# Side-chain swaps in a minibinder against an ArnR1-like winged helix-turn-helix protein

The target was an ArnR1-like winged helix-turn-helix domain-containing protein from Methanosarcinales, with the sequence: MTDDINPDYEYEVARFYQSLGINQGIGDIQYRLILKVLEANKDRSTEFSEIRKYTDPFAERGSIGSKIKTVFLRNELAVKIKHGGYKITNKGLVAANLLKVSTLFYREVDKLSNIIDRMP

The starting design was a 72-residue minibinder: LTQEEKQEIFDTLLAEILVKLAEIFGDLEKELLKPGSDFDKAYNKGAQELGDYADEAEKKAWELYREIIRRH

Predicted complex (target, then binder):
């Protein structure tokens, strides 16, 4: 279900990875949101408009279309379905699972930082 | 605590988190190479282990804090 996607949190995680010099993939808010929407719809095709609902606050339509083509289609993370839409591949599902691990790592670093900040 | 002492605690616990994450990635890499992989099983196991470790992290952080304070 796409209702579990929190775009503001994904942006927070992306900003963390950008602070480490990782500006593509797990550090790219567009990549993170596209991949999560595709994974949430893994058993069916996803319309471009469904992706834009999550990415519109962060990017223009042309930027998202280009990202889908150059990253997702070119690397076979997704395929374009006849008559519109995109469907995640098995390789895309692997990428989505690695994205989940990137989020877990940020969560632990953030927790640790907050604990230490509270020390007298 | 000085900033250097806070950094000591952070580095110690971060190193442990990184070791655990590296173990999880190793298991996931092995599953990526197999047809009909058990990736979801390996991921769920690793995520649970990391979460269990994280639940202990605050206790360990305060133990390290108390050890440093004893040096004072």
């Amino acid at each position: 279900m796409t209702d579990d996607i929190n775009p503001d949190y994904e942006y927070e995680v992306a900003r963390f990875y950008q602070s480490l010099g990782i500006n593509q993939g797990i550090g790219d808010i567009q990549y993170r949101l596209i991949l999560k929407v595709l994974e949430a719809n893994k058993d069916r095709s996803t319309e471009f408009s469904e992706i834009r609902k999550y990415t519109d606050p962060f990017a223009e339509r042309g930027s998202i279309g280009s990202k889908i083509k150059t990253v997702f289609l070119r690397n076979e993370l997704a395929v374009k379905i006849k008559h519109g839409g995109y469907k995640i591949t098995n390789k895309g599902l692997v990428a989505a699972n690695l994205l989940k691990v990137s989020t877990l790592f940020y969560r632990e670093v953030d927790k640790l930082s907050n604990i230490i900040d509270r020390m007298p | 605590l000085t900033q250097e002492e806070k950094q000591e605690i952070f580095d110690t616990l971060l190193a442990e988190i990184l070791v655990k994450l590296a173990e999880i990635f190793g298991d996931l890499e092995k599953e990526l190479l197999k047809p009909g992989s058990d990736f979801d099983k390996a991921y769920n196991k690793g995520a649970q282990e990391l979460g269990d470790y994280a639940d202990e992290a605050e206790k360990k952080a305060w133990e390290l804090y108390r050890e440093i304070i004893r040096r004072h």

The site ran along the target's C-terminal helix, where Val101, Leu104, Phe105, Leu112, Ile115 and Ile116 formed a hydrophobic strip leading to a tail of Met119 and Pro120. The binder laid both of its helices against this strip. All structures and binding outcomes described here were computed, and none was measured in an assay. Each mutant was made from the best design so far, termed the baseline, and compared with it.

## The hydrophobic strip and the target's tail

The first mutant, L21V, shortened a leucine in binder helix 1 that rested on target Phe105. Provided L21V was present, the binder's predicted hold on the target stayed about the same, and the baseline was kept. Val21 still reached Phe105, suggesting that a smaller aliphatic group sufficed. A salt bridge from binder Glu58 to target Arg118 disappeared without evident cost.

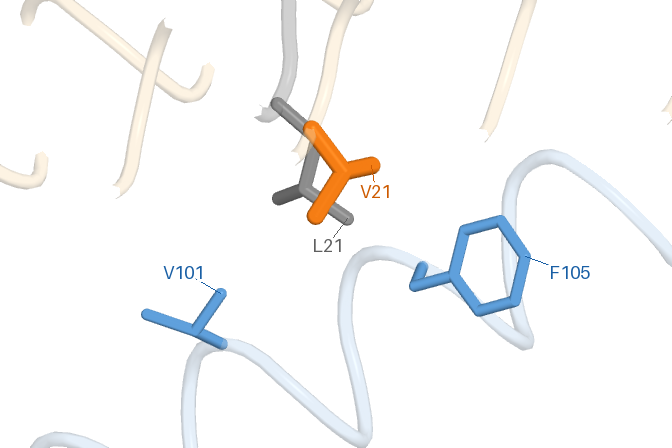
The L21V swap, with the old side chain in gray, the new one in orange, and target Val101 and Phe105 in blue. The close-ups each come from a single predicted structure, whose polar contacts are dashed; the discussion ignores those that don't recur across predictions.

I9W/E58D altered both binder helices. Ile9 had lain against target Ile116 and Met119, while Glu58 had touched target Ile115 and paired with Arg118. With both swaps installed, the design was predicted to be a far inferior binder and was dropped. No reliable bound arrangement emerged. The bulky indole may have crowded the interface, or the shorter aspartate may have fallen short of its partners, but the effects could not be separated.

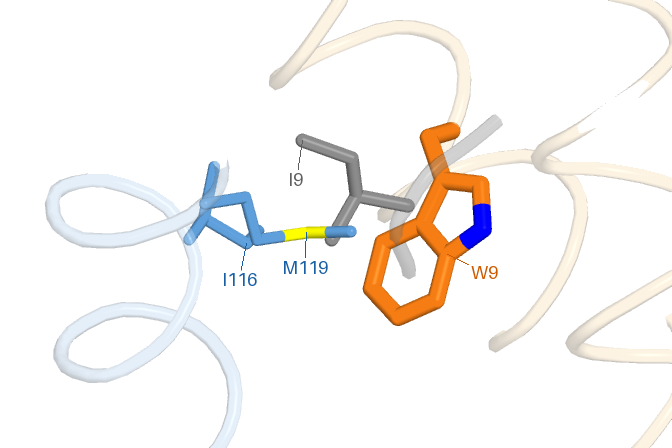
The I9W swap beside target Ile116 and Met119.

L18V trimmed another helix 1 leucine that contacted target Phe105. For the binder carrying L18V, the modelled association was on par with the baseline, which stayed in place. Val18 kept the contact, so the full length of leucine appeared unnecessary.

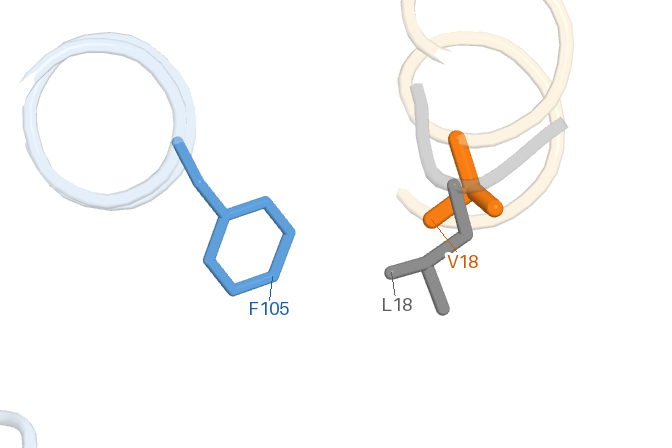
The L18V swap next to target Phe105.

L50H/Y65I replaced two residues of binder helix 2: Leu50, which met target Leu104 and Glu108, and Tyr65, which covered target Met119 and Pro120. The computed grip of this mutant loosened greatly, and it was set aside. Its placement was too uncertain for contacts to be read. A polar imidazole on the hydrophobic strip and the removal of a ring at the tail were both plausible causes.

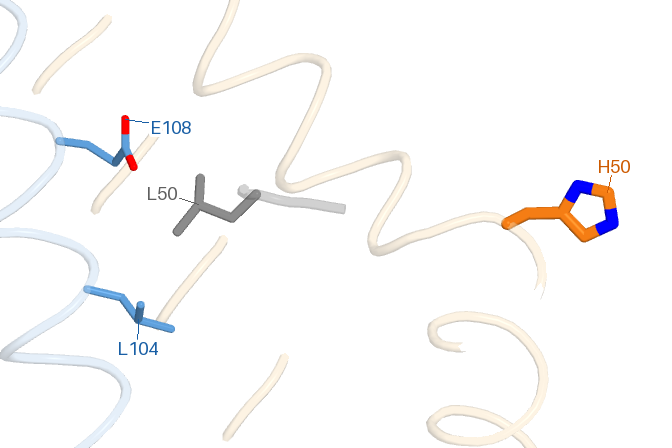
The L50H swap near target Leu104 and Glu108, with the mutant laid onto the earlier design's pose.

E58H/Y65L exchanged the binder glutamate beside target Ile115 and Arg118, together with the tyrosine on the target's tail. Engineered into the baseline, the pair loosened predicted binding and was not retained. The complex could not be modelled with confidence. Histidine lacked the negative charge and leucine the reach of tyrosine, although neither swap could be blamed individually.

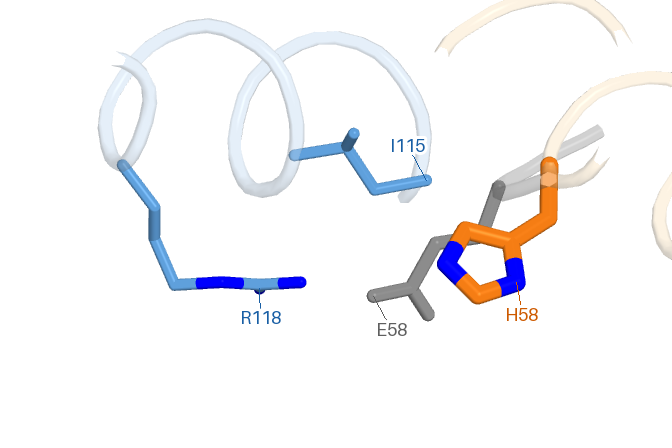
The E58H swap near target Ile115 and Arg118, with the mutant superposed on the earlier design's pose.

L1F changed the binder's N-terminal loop residue, which leaned on target Met119 and shared a backbone hydrogen bond with Pro120. Provided L1F was present, the binder's hold was expected to loosen, so Leu1 stayed. No dependable pose was available to explain this, though a rigid ring may have fitted the tail less well than an aliphatic chain.

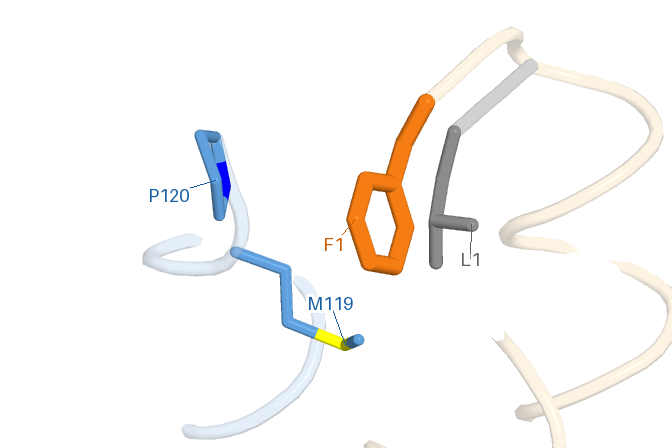
The L1F swap with target Met119 and Pro120.

## The middle of the target helix

A54F enlarged a residue in binder helix 2 that had only grazed target Glu108 and Lys111. With A54F installed, the design was predicted to be a far superior binder and became the baseline. Phe54 nestled among target Phe105, Glu108, Val109 and Leu112, probably filling a largely hydrophobic space that alanine had left open. Among other shifts, binder Leu18 reached target Leu20, and binder Lys6 gained a hydrogen bond to the backbone of target Asp117.

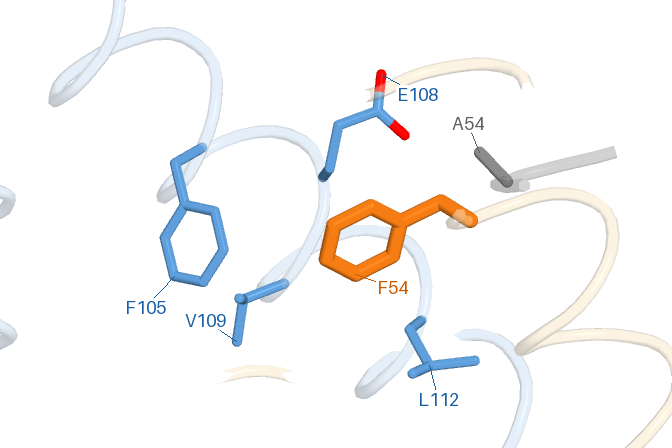
The A54F swap among target Phe105, Glu108, Val109 and Leu112, with the old binder laid onto the new pose.

F25L/L50V reduced a side chain on each binder helix. In the new baseline, Phe25 touched target Ile26, Leu98, Val101 and Ser102, and Leu50 touched target Leu104 and Phe105. For the binder carrying both swaps, the computed association was favored over the baseline, and both were carried forward. Leu25 kept Leu98 and Val101, Val50 added target Glu108 to its partners, and binder Leu21 met target Tyr17. Smaller nonpolar groups may have let the helices seat more comfortably, but neither swap was tested alone.

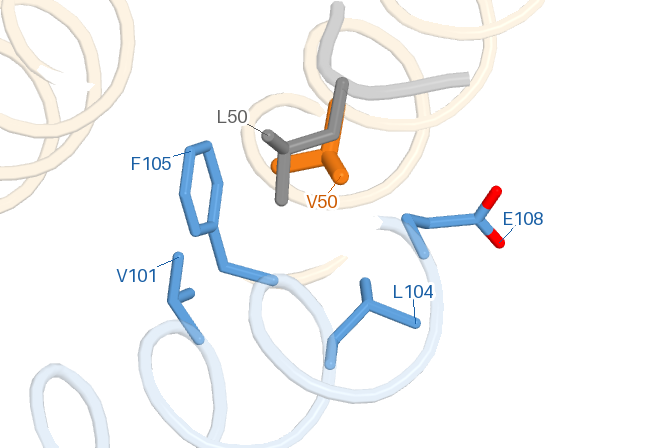
The L50V swap with target Val101, Leu104, Phe105 and Glu108.

Q3E/Y43F altered binder Gln3, in marginal contact with target Asp117, and binder Tyr43, which lay on target Lys100 and Val101. The predicted grip of this mutant neither tightened nor loosened, and it was not adopted. Phe43 additionally reached target Leu104, whereas Glu3 placed a negative charge near that of Asp117. A small gain and a small repulsion might have cancelled, or both swaps might have been neutral.

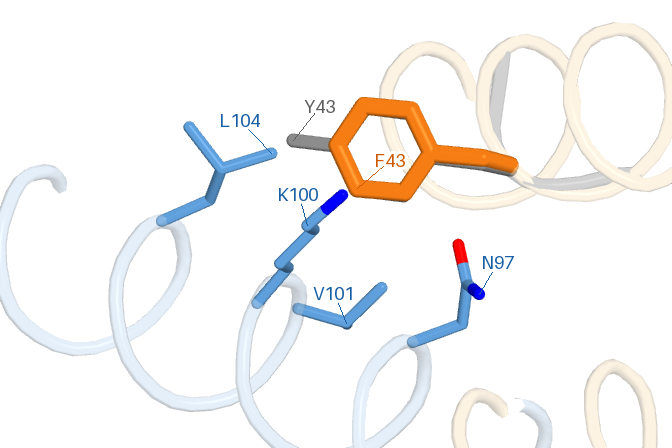
The Y43F swap alongside target Asn97, Lys100, Val101 and Leu104.

## The two ends of the interface

Y65I was next made alone. In the baseline, binder Tyr65 lay over target Met119 and Pro120 and hydrogen-bonded to the Pro120 backbone. Engineered into that design, the swap loosened modelled binding and was discarded. Ile65 retained only Met119, and binder Trp62 lost target Ile115. A short, branched side chain with no donor group seemed unable to secure the end of the tail.

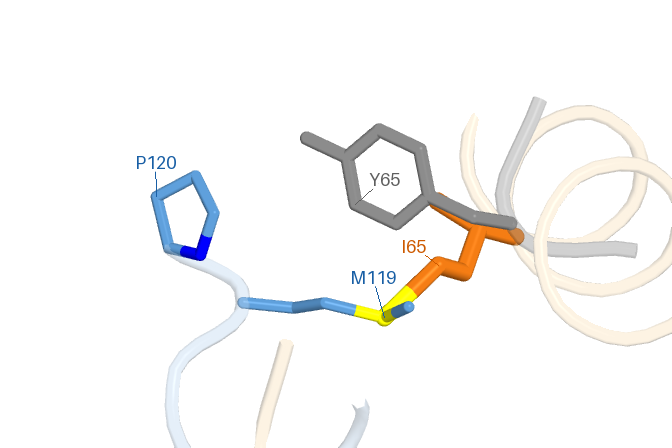
The Y65I swap beside target Met119 and Pro120.

At the opposite end, L28K replaced a helix 1 leucine that sat against target Leu98 and Val101. Provided L28K was present, the binder's hold was predicted to weaken, and the baseline stood. Lys28 kept Leu98 but not Val101, while binder Leu32 picked up target Asn97. Bringing a charge next to this nonpolar patch was the likely cost.

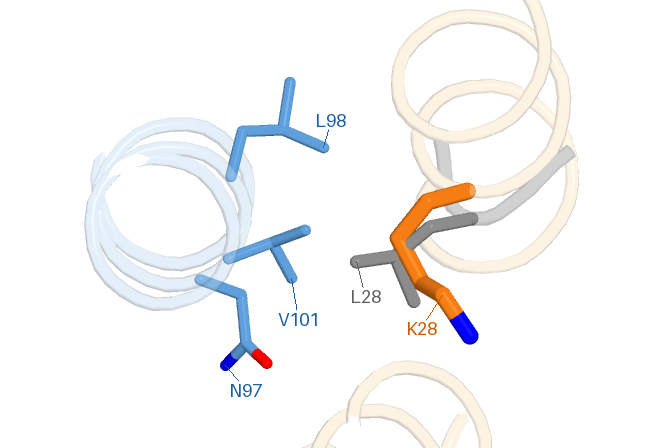
The L28K swap near target Asn97, Leu98 and Val101.

L1M returned to the binder's first residue, with its contact to target Met119 and its backbone bond to Pro120. With L1M installed, the design was computed to be an equivalent binder, and leucine was retained. Met1 preserved both interactions. Its flexible chain presumably adapted to the tail in a way that phenylalanine could not.

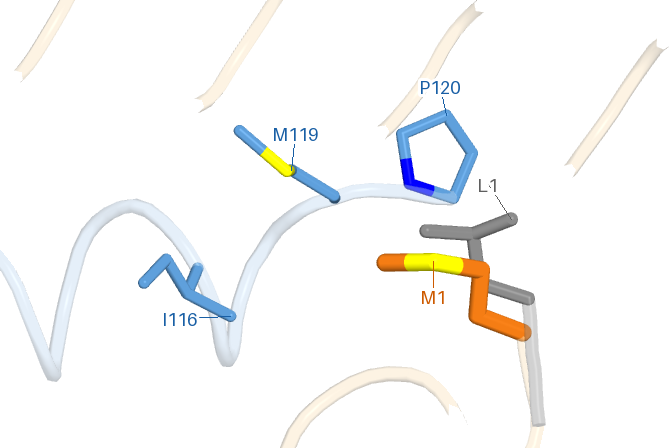
The L1M swap with target Ile116, Met119 and Pro120.

L28H put an imidazole in place of the binder leucine facing target Leu98 and Val101. For the binder carrying L28H, the predicted association was level with the baseline, which was unchanged. His28 kept both partners and also touched and hydrogen-bonded to target Asn97. Being mostly uncharged, histidine may have paid a smaller desolvation penalty than lysine and recovered it through that bond.

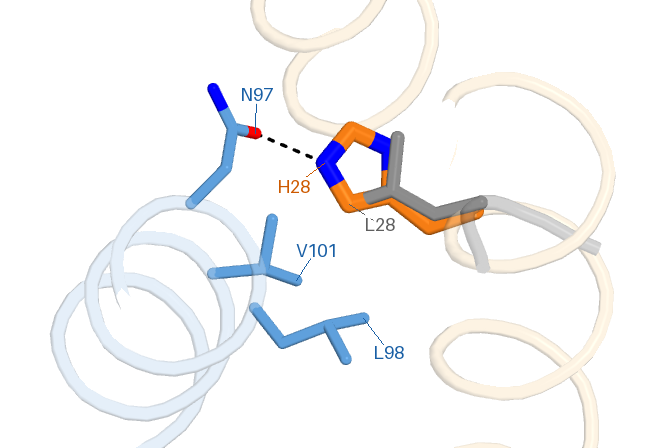
The L28H swap facing target Asn97, Leu98 and Val101.

Y65R again replaced the binder tyrosine that spanned target Met119 and Pro120 and bonded to the latter's backbone. The modelled grip of this mutant was essentially unaltered, and Tyr65 was kept. Arg65 reproduced the packing and the hydrogen bond, although binder Leu1 lost its own bond to Pro120. Taken with Y65I, this suggested that reach and a donor group mattered more here than aromaticity.

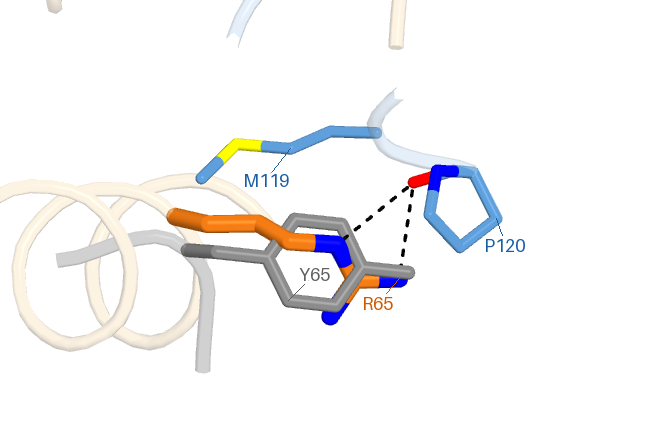
The Y65R swap against target Met119 and Pro120.

## The binder helices along the strip

G46T added a side chain at a helix 2 glycine that had no persistent contact with the target. Engineered into the baseline, the swap tightened predicted binding and was carried forward. Thr46 settled on target Val101, probably covering surface that glycine could not reach. Binder Leu32 gained target Asn97, while binder Leu28 and Val50 drew away from target Val101 and Glu108, respectively.

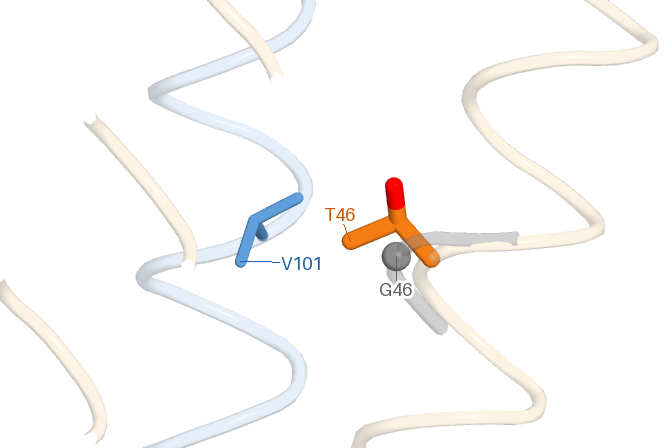
The G46T swap next to target Val101.

A61K lengthened a helix 2 alanine that only brushed target Leu112, Ile116 and Met119. Provided A61K was present, the binder's computed hold remained much the same, so the swap was left out. Lys61 lay along target Ile115, Ile116 and Met119, but binder Glu58 and Trp62 gave up Ile115, and binder Phe54 gave up Leu112. The lysine appeared to redistribute packing with little net benefit.

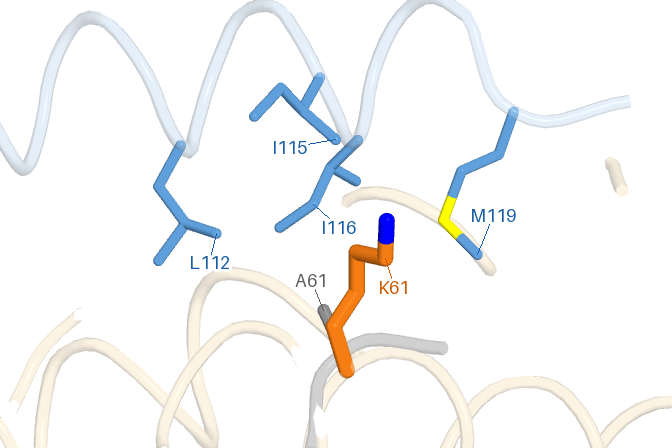
The A61K swap among target Leu112, Ile115, Ile116 and Met119.

L21M exchanged the helix 1 leucine that by then contacted target Tyr17 and Phe105. With L21M installed, the design was expected to be a comparable binder, and the baseline was retained. Met21 touched the same aromatic residues. Together with L21V, this implied that the position accepted nonpolar side chains of several shapes.

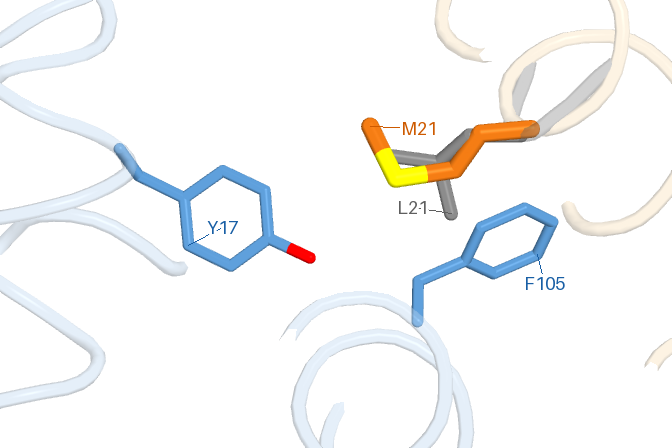
The L21M swap with target Tyr17 and Phe105.

## The interface as a whole

The best design carried F25L/G46T/L50V/A54F, had a confidently modelled interface, and was predicted to bind far better than the start. Its sequence was: LTQEEKQEIFDTLLAEILVKLAEILGDLEKELLKPGSDFDKAYNKTAQEVGDYFDEAEKKAWELYREIIRRH

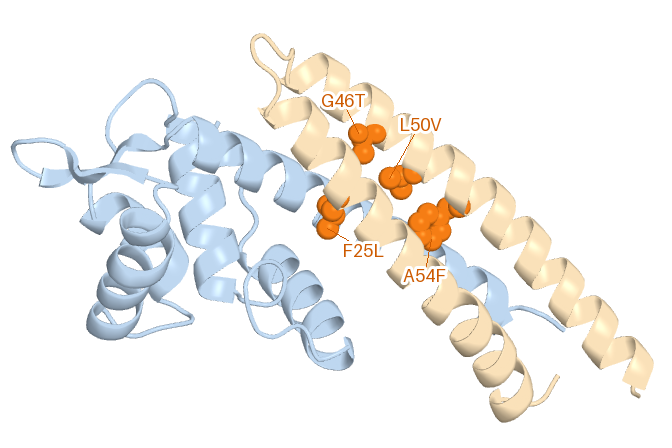
The whole final complex, with the target in pale blue, the binder in pale orange, and the side chains that differ from the start as orange spheres.

The predictions favored continuous, mostly nonpolar coverage of the target's C-terminal helix. The largest gain came from an aromatic ring at binder position 54, set among target Phe105, Glu108, Val109 and Leu112. They also favored threonine over glycine at position 46, facing target Val101, and the compact pair of binder Leu25 and Val50. Binder positions 18 and 21 tolerated other aliphatic residues, and position 28 accepted leucine or histidine. At the target's tail, the preference was for leucine or methionine at binder position 1 and a long hydrogen-bond donor, tyrosine or arginine, at position 65.

The predictions disfavored lysine at binder position 28, phenylalanine at position 1 and isoleucine at position 65. They also argued against I9W/E58D, L50H/Y65I and E58H/Y65L, although the share of each swap within those pairs remained unresolved.